A lone histidine stands among the threonines, valines and charged side chains that line this site, a stretch of β-strands on a lipocalin-like domain-containing protein from Actinomycetes. The binder is a helical miniprotein of 70 residues. All structures and outcomes here are computed by a prediction model, not measured.

Target: MATVRVLRVDDHDEGDSMGSNAFSDFSGTYELAGSDKYEEYLEAIDADATSRAAASGQLKIKQEGDHYTLRTTTPTETTVSQFTLGQEYVETDDRDRRTQGIGRRDGNRIIMQLRRGAVEMTVVRTLDDETLTAVFHSGNVTATRNYRRLSDG

Starting binder, the first working design: MSESEFYRRLDELLEDGELRERLRKGKDKEEFIRIAKEYFPELSDEEARKYAPYLQALAAILKFEEKRQQ

Computed backbone of the complex, before any changes:
């Protein structure tokens, strides 16, 4: 068992055991605490209106084994990405453009590689203690956002 | 080379400080392509271009982590 964890996901021997492993689990609600160059990133990927409107939103992550749901929510807008690690998925935006993606977990990082036509996007989210740092890269733009994890996961 | 093998080997290489420093000093996409080919010489040009954006994002994370530790 020693290797399984390159700190990945999980845990999984039996149902939730006593003393759940909150820090190996990305599940939680995250409040945006800082942002740098994110508007430039949205322009670089020609983000749809919904994604632009949700940019200030709260991030909720639900991790169930290898399955992840990432939801960004403001009072008026919501975006949702769902994926299983290692499996390609497709999302459709509010202009009916299709984005192909794949998510992977590496220790305390979730790595998403996404493509819509000629637009390639890489998003890396790192969870360290109660801080989630997201880096967004496309073209010549690298943006960083940091979030504080709210107490309930 | 498979993606999972790339990430696994990258993590092993990152334990040594040499690659981490090289990434932190990288400036543009072409340099990250060169870094990919230098540390993974078996990658094709297409593969190196595929992984360079990840290395660039990782470089930004490493810079952020360094600032927090000071």
């Amino acid at each position: 068992m020693a290797t399984v964890r390159v700190l990945r996901v999980d845990d999984h021997d039996e149902g939730d055991s006593m003393g759940s492993n909150a820090f190996s689990d990305f599940s939680g609600t995250y409040e945006l605490a800082g942002s740098d160059k994110y508007e430039e990133y949205l322009e670089a990927i020609d983000a749809d209106a919904t994604s632009r409107a949700a940019a200030s939103g709260q991030l909720k992550i639900k991790q169930e084994g290898d399955h992840y749901t990432l939801r960004t929510t403001t009072p008026t807008e919501t975006t949702v990405s769902q994926f299983t690690l290692g499996q390609e998925y497709v999302e459709t935006d509010d202009r009916d453009r299709r984005t192909q993606g794949i998510g992977r977990r590496d220790g305390n990082r979730i790595i998403m590689q996404l493509r819509r036509g000629a637009v390639e996007m890489t998003v890396v989210r790192t969870l360290d203690d109660e801080t989630l740092t997201a880096v967004f890269h496309s073209g010549n733009v690298t943006a960083t956002r940091n979030y504080r994890r709210l107490s309930d996961g | 080379m498979s993606e999972s093998e790339f990430y696994r080997r990258l993590d092993e290489l990152l334990e040594d400080g040499e690659l981490r420093e090289r990434l932190r000093k990288g400036k543009d996409k072409e340099e990250f392509i060169r870094i990919a080919k230098e540390y993974f010489p078996e990658l094709s040009d297409e593969e190196a271009r595929k992984y360079a954006p990840y290395l660039q994002a990782l470089a930004a994370i490493l810079k952020f982590e360094e600032k927090r530790q000071q």

Round 1 makes K50F and Q56N in the binder's fourth helix. Lys50 grazes target Gln113, while Gln56 rests against target His137 and hydrogen-bonds to it. Computationally, the variant compares unfavorably with the working design. Its placement is uncertain, but the shorter asparagine may fall short of the histidine.

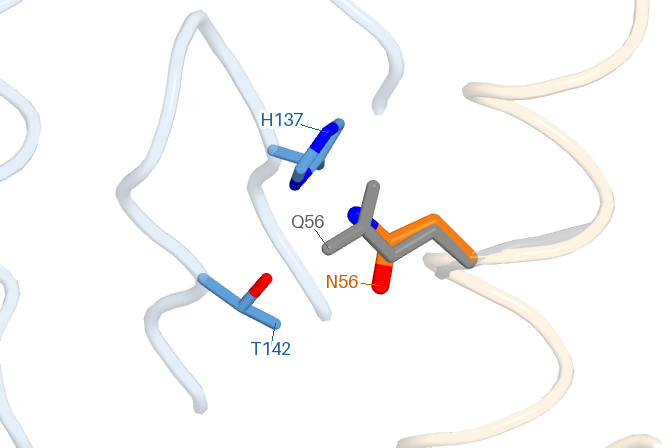
Q56N overlaid on the earlier pose near His137 and Thr142, with the old side chain gray, the new one orange and target residues blue. In every panel, a dashed line is a polar contact in that particular model; the discussion ignores those that don't recur across predictions.

Round 2 pairs P53S with I61V. Pro53 brushes target Thr122 and His137, and Ile61 sits on target Val124 and Val135. If we introduce both, we see looser predicted binding. No reliable pose emerges to show which substitution is responsible.

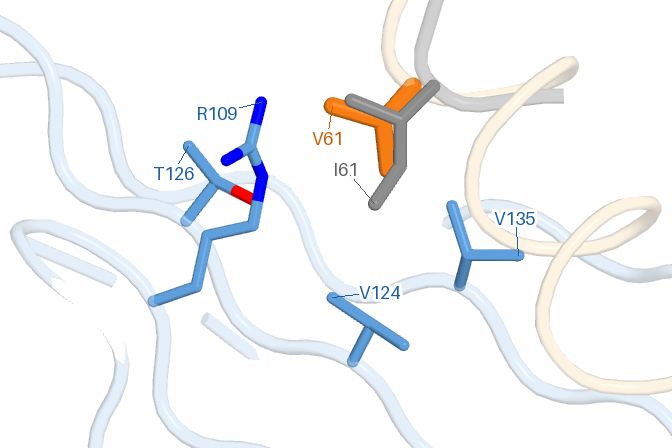
I61V with target Arg109, Val124, Thr126 and Val135.

Round 3 combines P53L and A57E. Like Pro53, Ala57 makes only light contact, in its case with target Thr122, Val124, Val135 and His137. Were the binder to take on both, the predicted result would be a large loss of binding. The pose is unresolved, though crowding a glutamate against valines is a plausible cost.

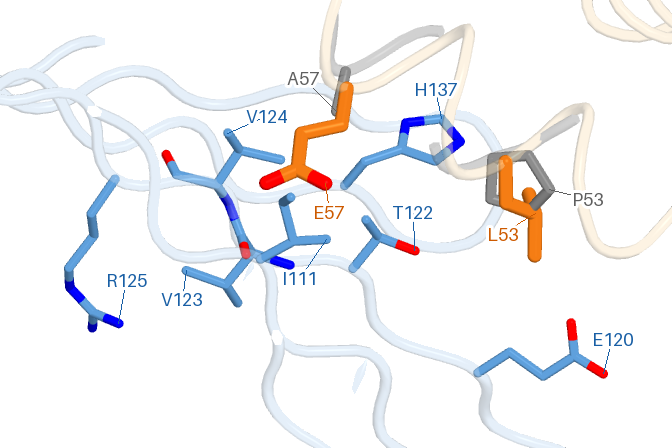
A57E and P53L overlaid on the earlier pose near target Thr122, Val124 and His137.

Round 4 tries Y7E and R68H. Tyr7, in the first helix, lies against target Arg104 and Ile111, and Arg68 forms a salt bridge with target Asp128. From what the model says, the pair likely diminishes binding greatly. The new contacts are uncertain, but glutamate lacks the ring's broad surface and a mostly neutral histidine is a weak partner for aspartate.

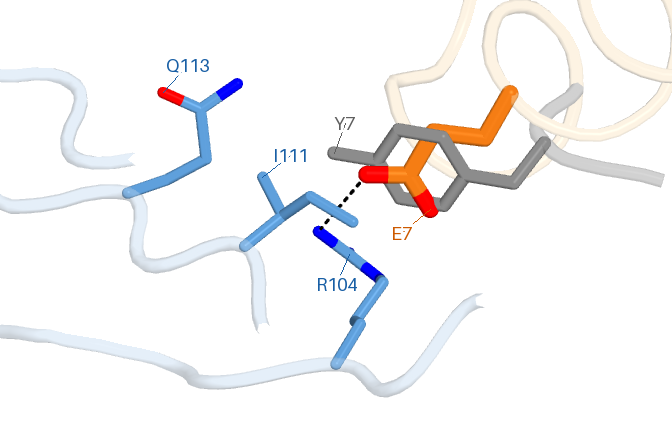
Y7E with target Arg104, Ile111 and Gln113.

Round 5 brings E3D and Q56L. Glu3 leans on target Arg104 in a salt bridge, and Gln56 is the partner of target His137. Introduce these and what you get is a predicted decline in binding, with no settled pose. Aspartate has less reach, and a leucine side chain cannot hydrogen-bond; either could matter.

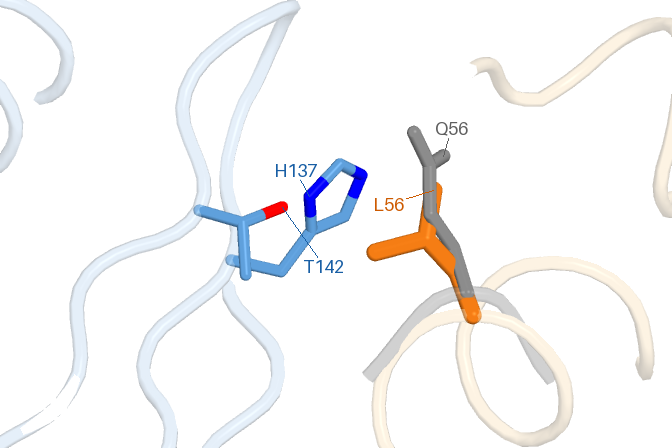
Q56L with target His137 and Thr142.

Round 6 makes A57P, over the target's valines, and L58M, where leucine skims target Arg109. Bottom line: poorer predicted binding. The model cannot place this variant firmly, perhaps because a proline at 57 distorts the helix.

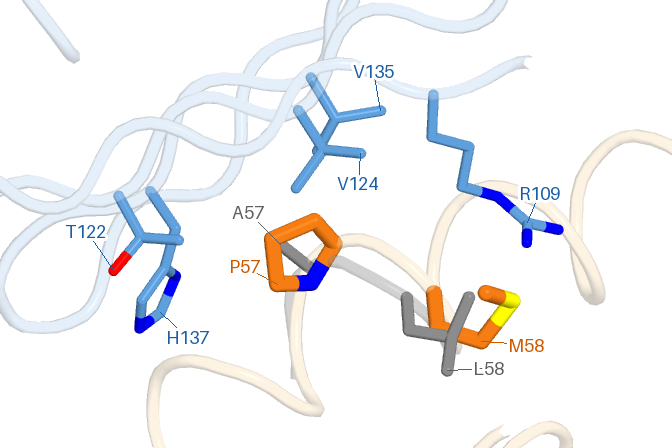
A57P and L58M overlaid on the earlier pose near target Arg109, Val124 and Val135.

Round 7 applies E3D and R68K to the residues that pair with target Arg104 and Asp128. In the computation, this binder fares worse than the working design. Its pose is unclear; both charges survive, so side-chain length or shape may count.

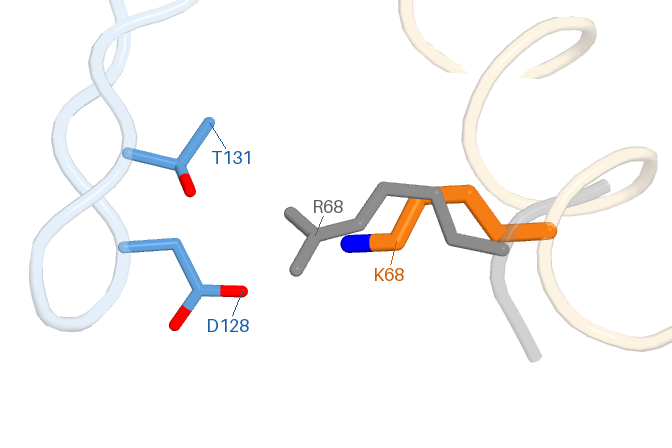
R68K overlaid on the earlier pose near target Asp128 and Thr131.

Round 8 joins E3I to K50F, replacing charged residues beside target Arg104 and Gln113. With these in place, we expect looser binding. There is no trustworthy pose, but isoleucine cannot form the salt bridge that Glu3 makes.

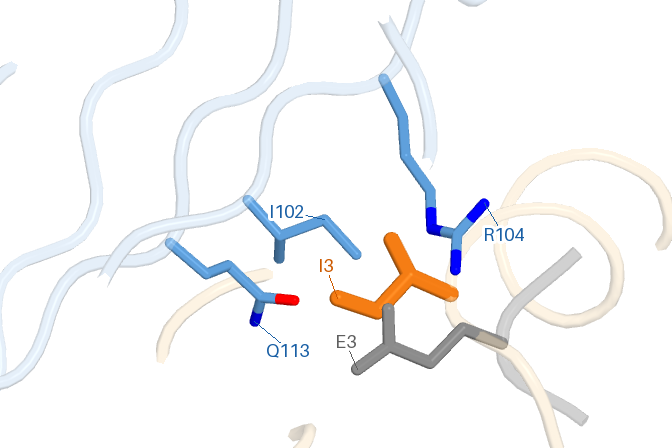
E3I overlaid on the earlier pose near target Ile102, Arg104 and Gln113.

Round 9 shortens two acids with E3D and E65D. Glu3 pairs with target Arg104, while Glu65 just reaches target Arg109 and Thr126. Were the binder to adopt both, the modelled result would be a loss of binding. Placement is again doubtful, and reduced reach is one possible cause.

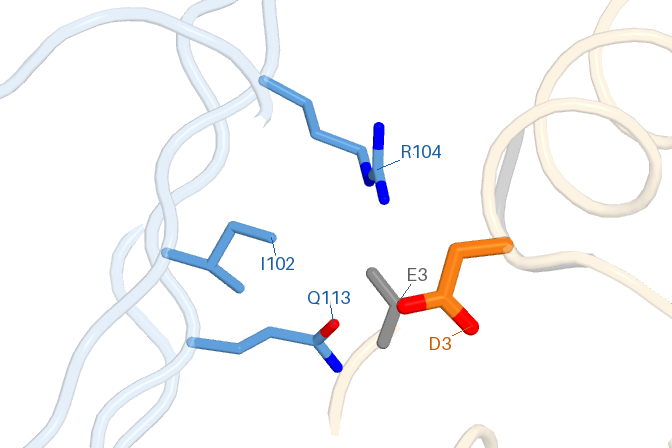
E3D overlaid on the earlier pose near target Ile102, Arg104 and Gln113.

Round 10 tests Y7F and D11M. Tyr7 covers target Arg104 and Ile111, and Asp11 sits close to the like charge of target Asp106. According to the model, the pair likely weakens binding. No dependable pose explains this; any relief of repulsion may be outweighed by losing the tyrosine hydroxyl or the acid itself.

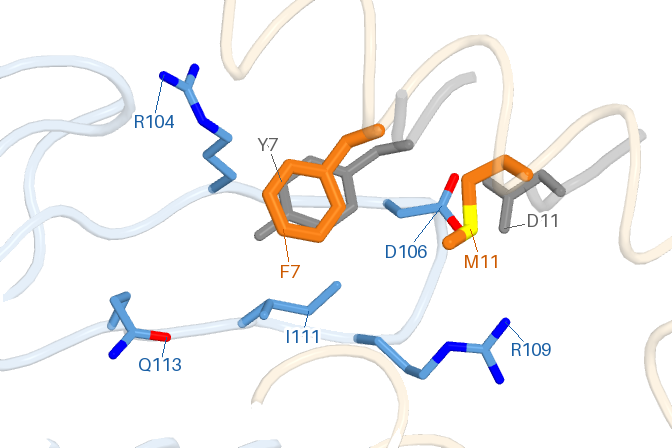
Y7F and D11M with target Arg104, Asp106, Arg109 and Ile111.

Round 11 makes E3F, opposite target Arg104, and S44T, in a loop with no lasting target contact. Introduce them and predicted binding declines. The pose is uncertain, but the lost charge pair is the likelier cause, given where Ser44 sits.

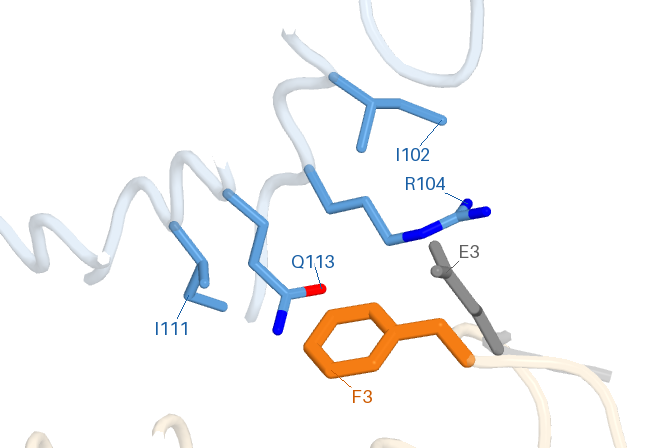
E3F overlaid on the earlier pose near target Arg104, Ile111 and Gln113.

Round 12 combines Q56F and F64I. Gln56 hydrogen-bonds to target His137, and Phe64 rests on target Thr133. The computed bottom line is poorer binding, without a clear pose. Phenylalanine cannot replace the glutamine's hydrogen bond, and a β-branched isoleucine may fit less well in the helix.

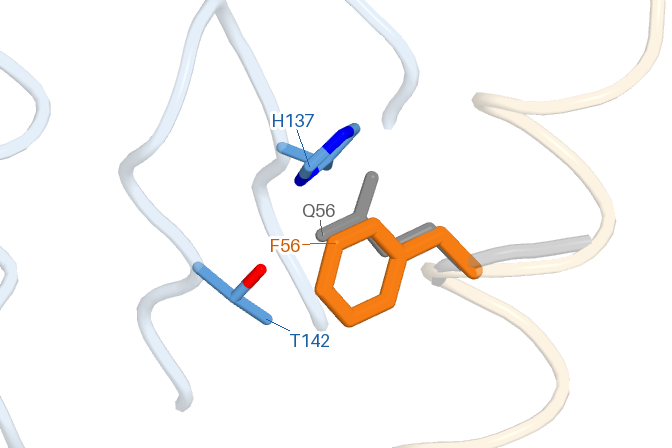
Q56F with target His137 and Thr142.

Round 13 puts E3D, facing target Arg104, together with A57E, facing target Val124 and Val135. Computationally, the variant compares very unfavorably with the working design, and its placement is unreliable. The other E3D variants lose less and both A57E variants lose heavily, which suggests that a bulky acid suits position 57 badly.

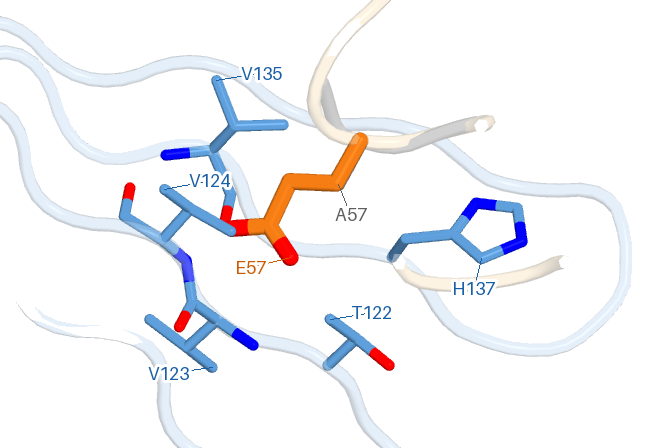
A57E overlaid on the earlier pose near target Thr122, Val124, Val135 and His137.

Round 14 pairs S4D with F64L. Ser4 has no lasting target contact, and Phe64 lies on target Thr133. If we introduce both, we see much tighter predicted binding, and this becomes the working design. Asp4 also stays clear of the target, while Leu64 settles against target Thr144. A smaller, flexible hydrophobe may fit these threonines better, though an acid near the start of a helix can also stabilize it, and the two effects are not separated.

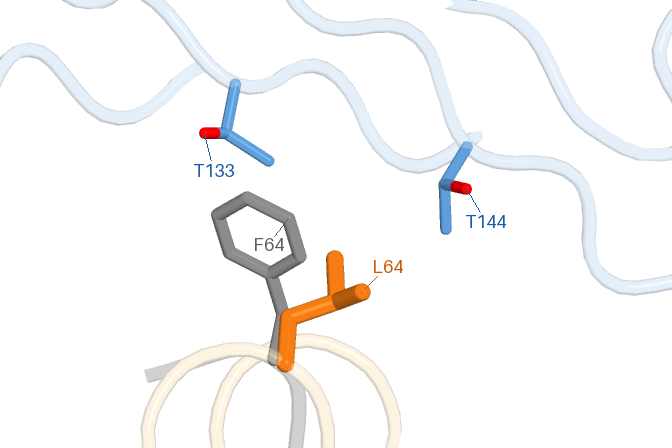
F64L with target Thr133 and Thr144.

Round 15 makes D4Q, still away from the target, and I61V, where isoleucine contacts target Val124 and Val135. Were the binder to take on both, the predicted result would be an improvement, so both are carried forward. Val61 keeps the same partners, Gln4 makes no steady contact, and binder Asp11 gains a salt bridge with target Arg109. The binder may be seating slightly differently. I61V also appears in the losing round 2, so its effect may depend on the accompanying sequence.

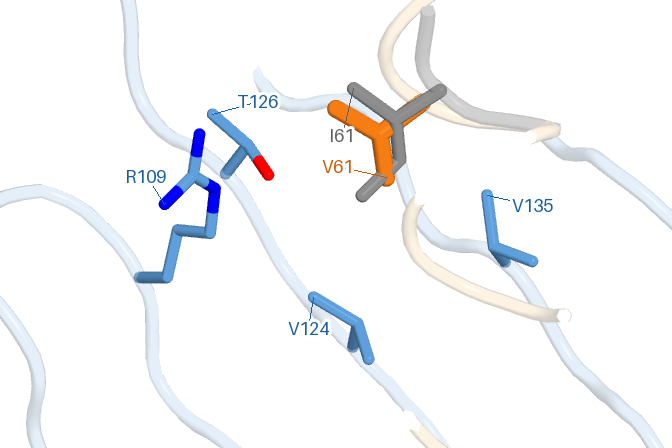
I61V with target Arg109, Val124, Thr126 and Val135.

Round 16 tries Y7R and Q56L. Tyr7 now lies against target Arg104, Asp106 and Ile111, and Gln56 still holds target His137. From what the model says, the pair likely diminishes binding sharply. The binder shifts pose: Arg7 pairs with target Asp36 and touches Thr144, while Leu56 meets target Thr126 and makes a backbone hydrogen bond to Arg109. Repulsion from target Arg104 and loss of the histidine bond could both disfavor the original pose.

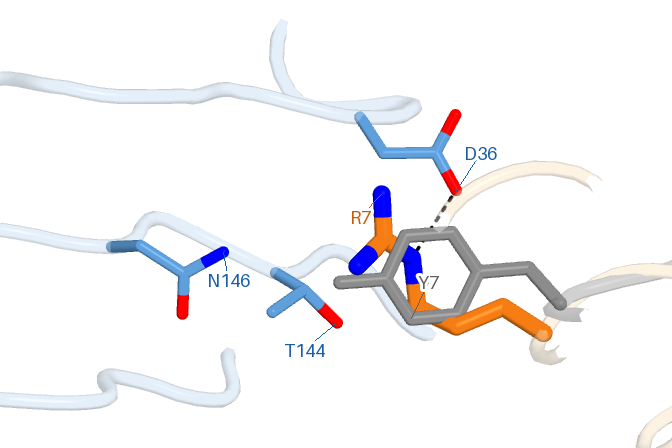
Y7R near target Asp36, Thr144 and Asn146, with the old binder overlaid on the new pose.

Round 17 makes P53N and Q56N, where Pro53 brushes target Thr122 and His137 and Gln56 bonds to that histidine. Introduce these and what you get is a steep predicted decline. The pose changes here too, with Asn53 hydrogen-bonding to target Asp128 and Asn56 to target Arg109. These new bonds apparently do not make up for the original fit.

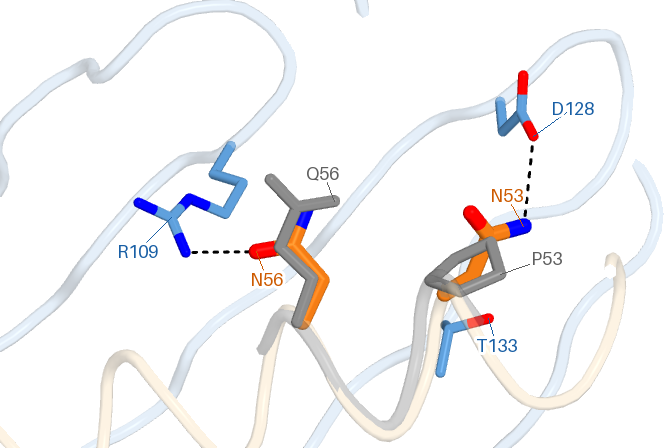
P53N and Q56N near target Arg109, Asp128 and Thr133, with the old binder overlaid on the new pose.

The best design overall comes from round 15. It differs from the start by S4Q, I61V and F64L, has a confidently modelled interface, and is predicted to bind far better.

Final binder: MSEQEFYRRLDELLEDGELRERLRKGKDKEEFIRIAKEYFPELSDEEARKYAPYLQALAAVLKLEEKRQQ

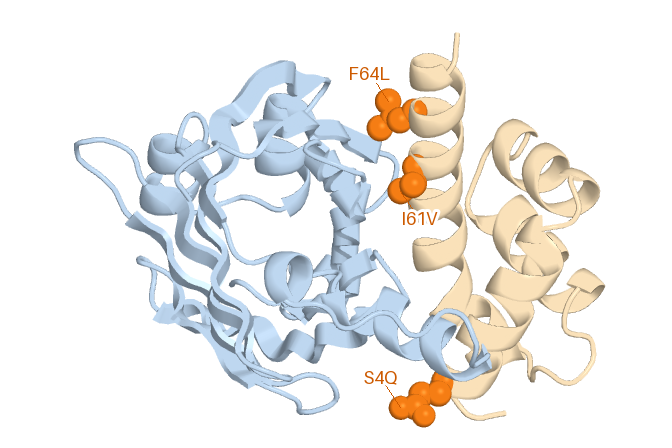
The final complex, with the target pale blue, the binder pale orange and the side chains that differ from the start as orange spheres.

The predictions favor a binder that lays hydrophobic side chains across the target's strands. Binder Tyr54 covers target Ile111 and Val124, Ala60 and Val61 meet the valines, Leu58 lies against target Arg109, and Leu64 rests on target Thr144. Polar contacts flank this patch: binder Gln56 hydrogen-bonds to target His137, Glu3 and Asp11 pair with target Arg104 and Arg109, and Tyr7 spreads over target Arg104, Asp106 and Ile111.

Because the substitutions come in pairs, preferences at single positions remain inferences. The predictions favor keeping a full-length acid at 3, tyrosine at 7, proline at 53, glutamine at 56 and a small alanine at 57, with modest aliphatic side chains at 61 and 64. They argue against shortening or removing the side chains that reach target Arg104 and His137, against proline at 57, and especially against placing a glutamate there, over the target's valines.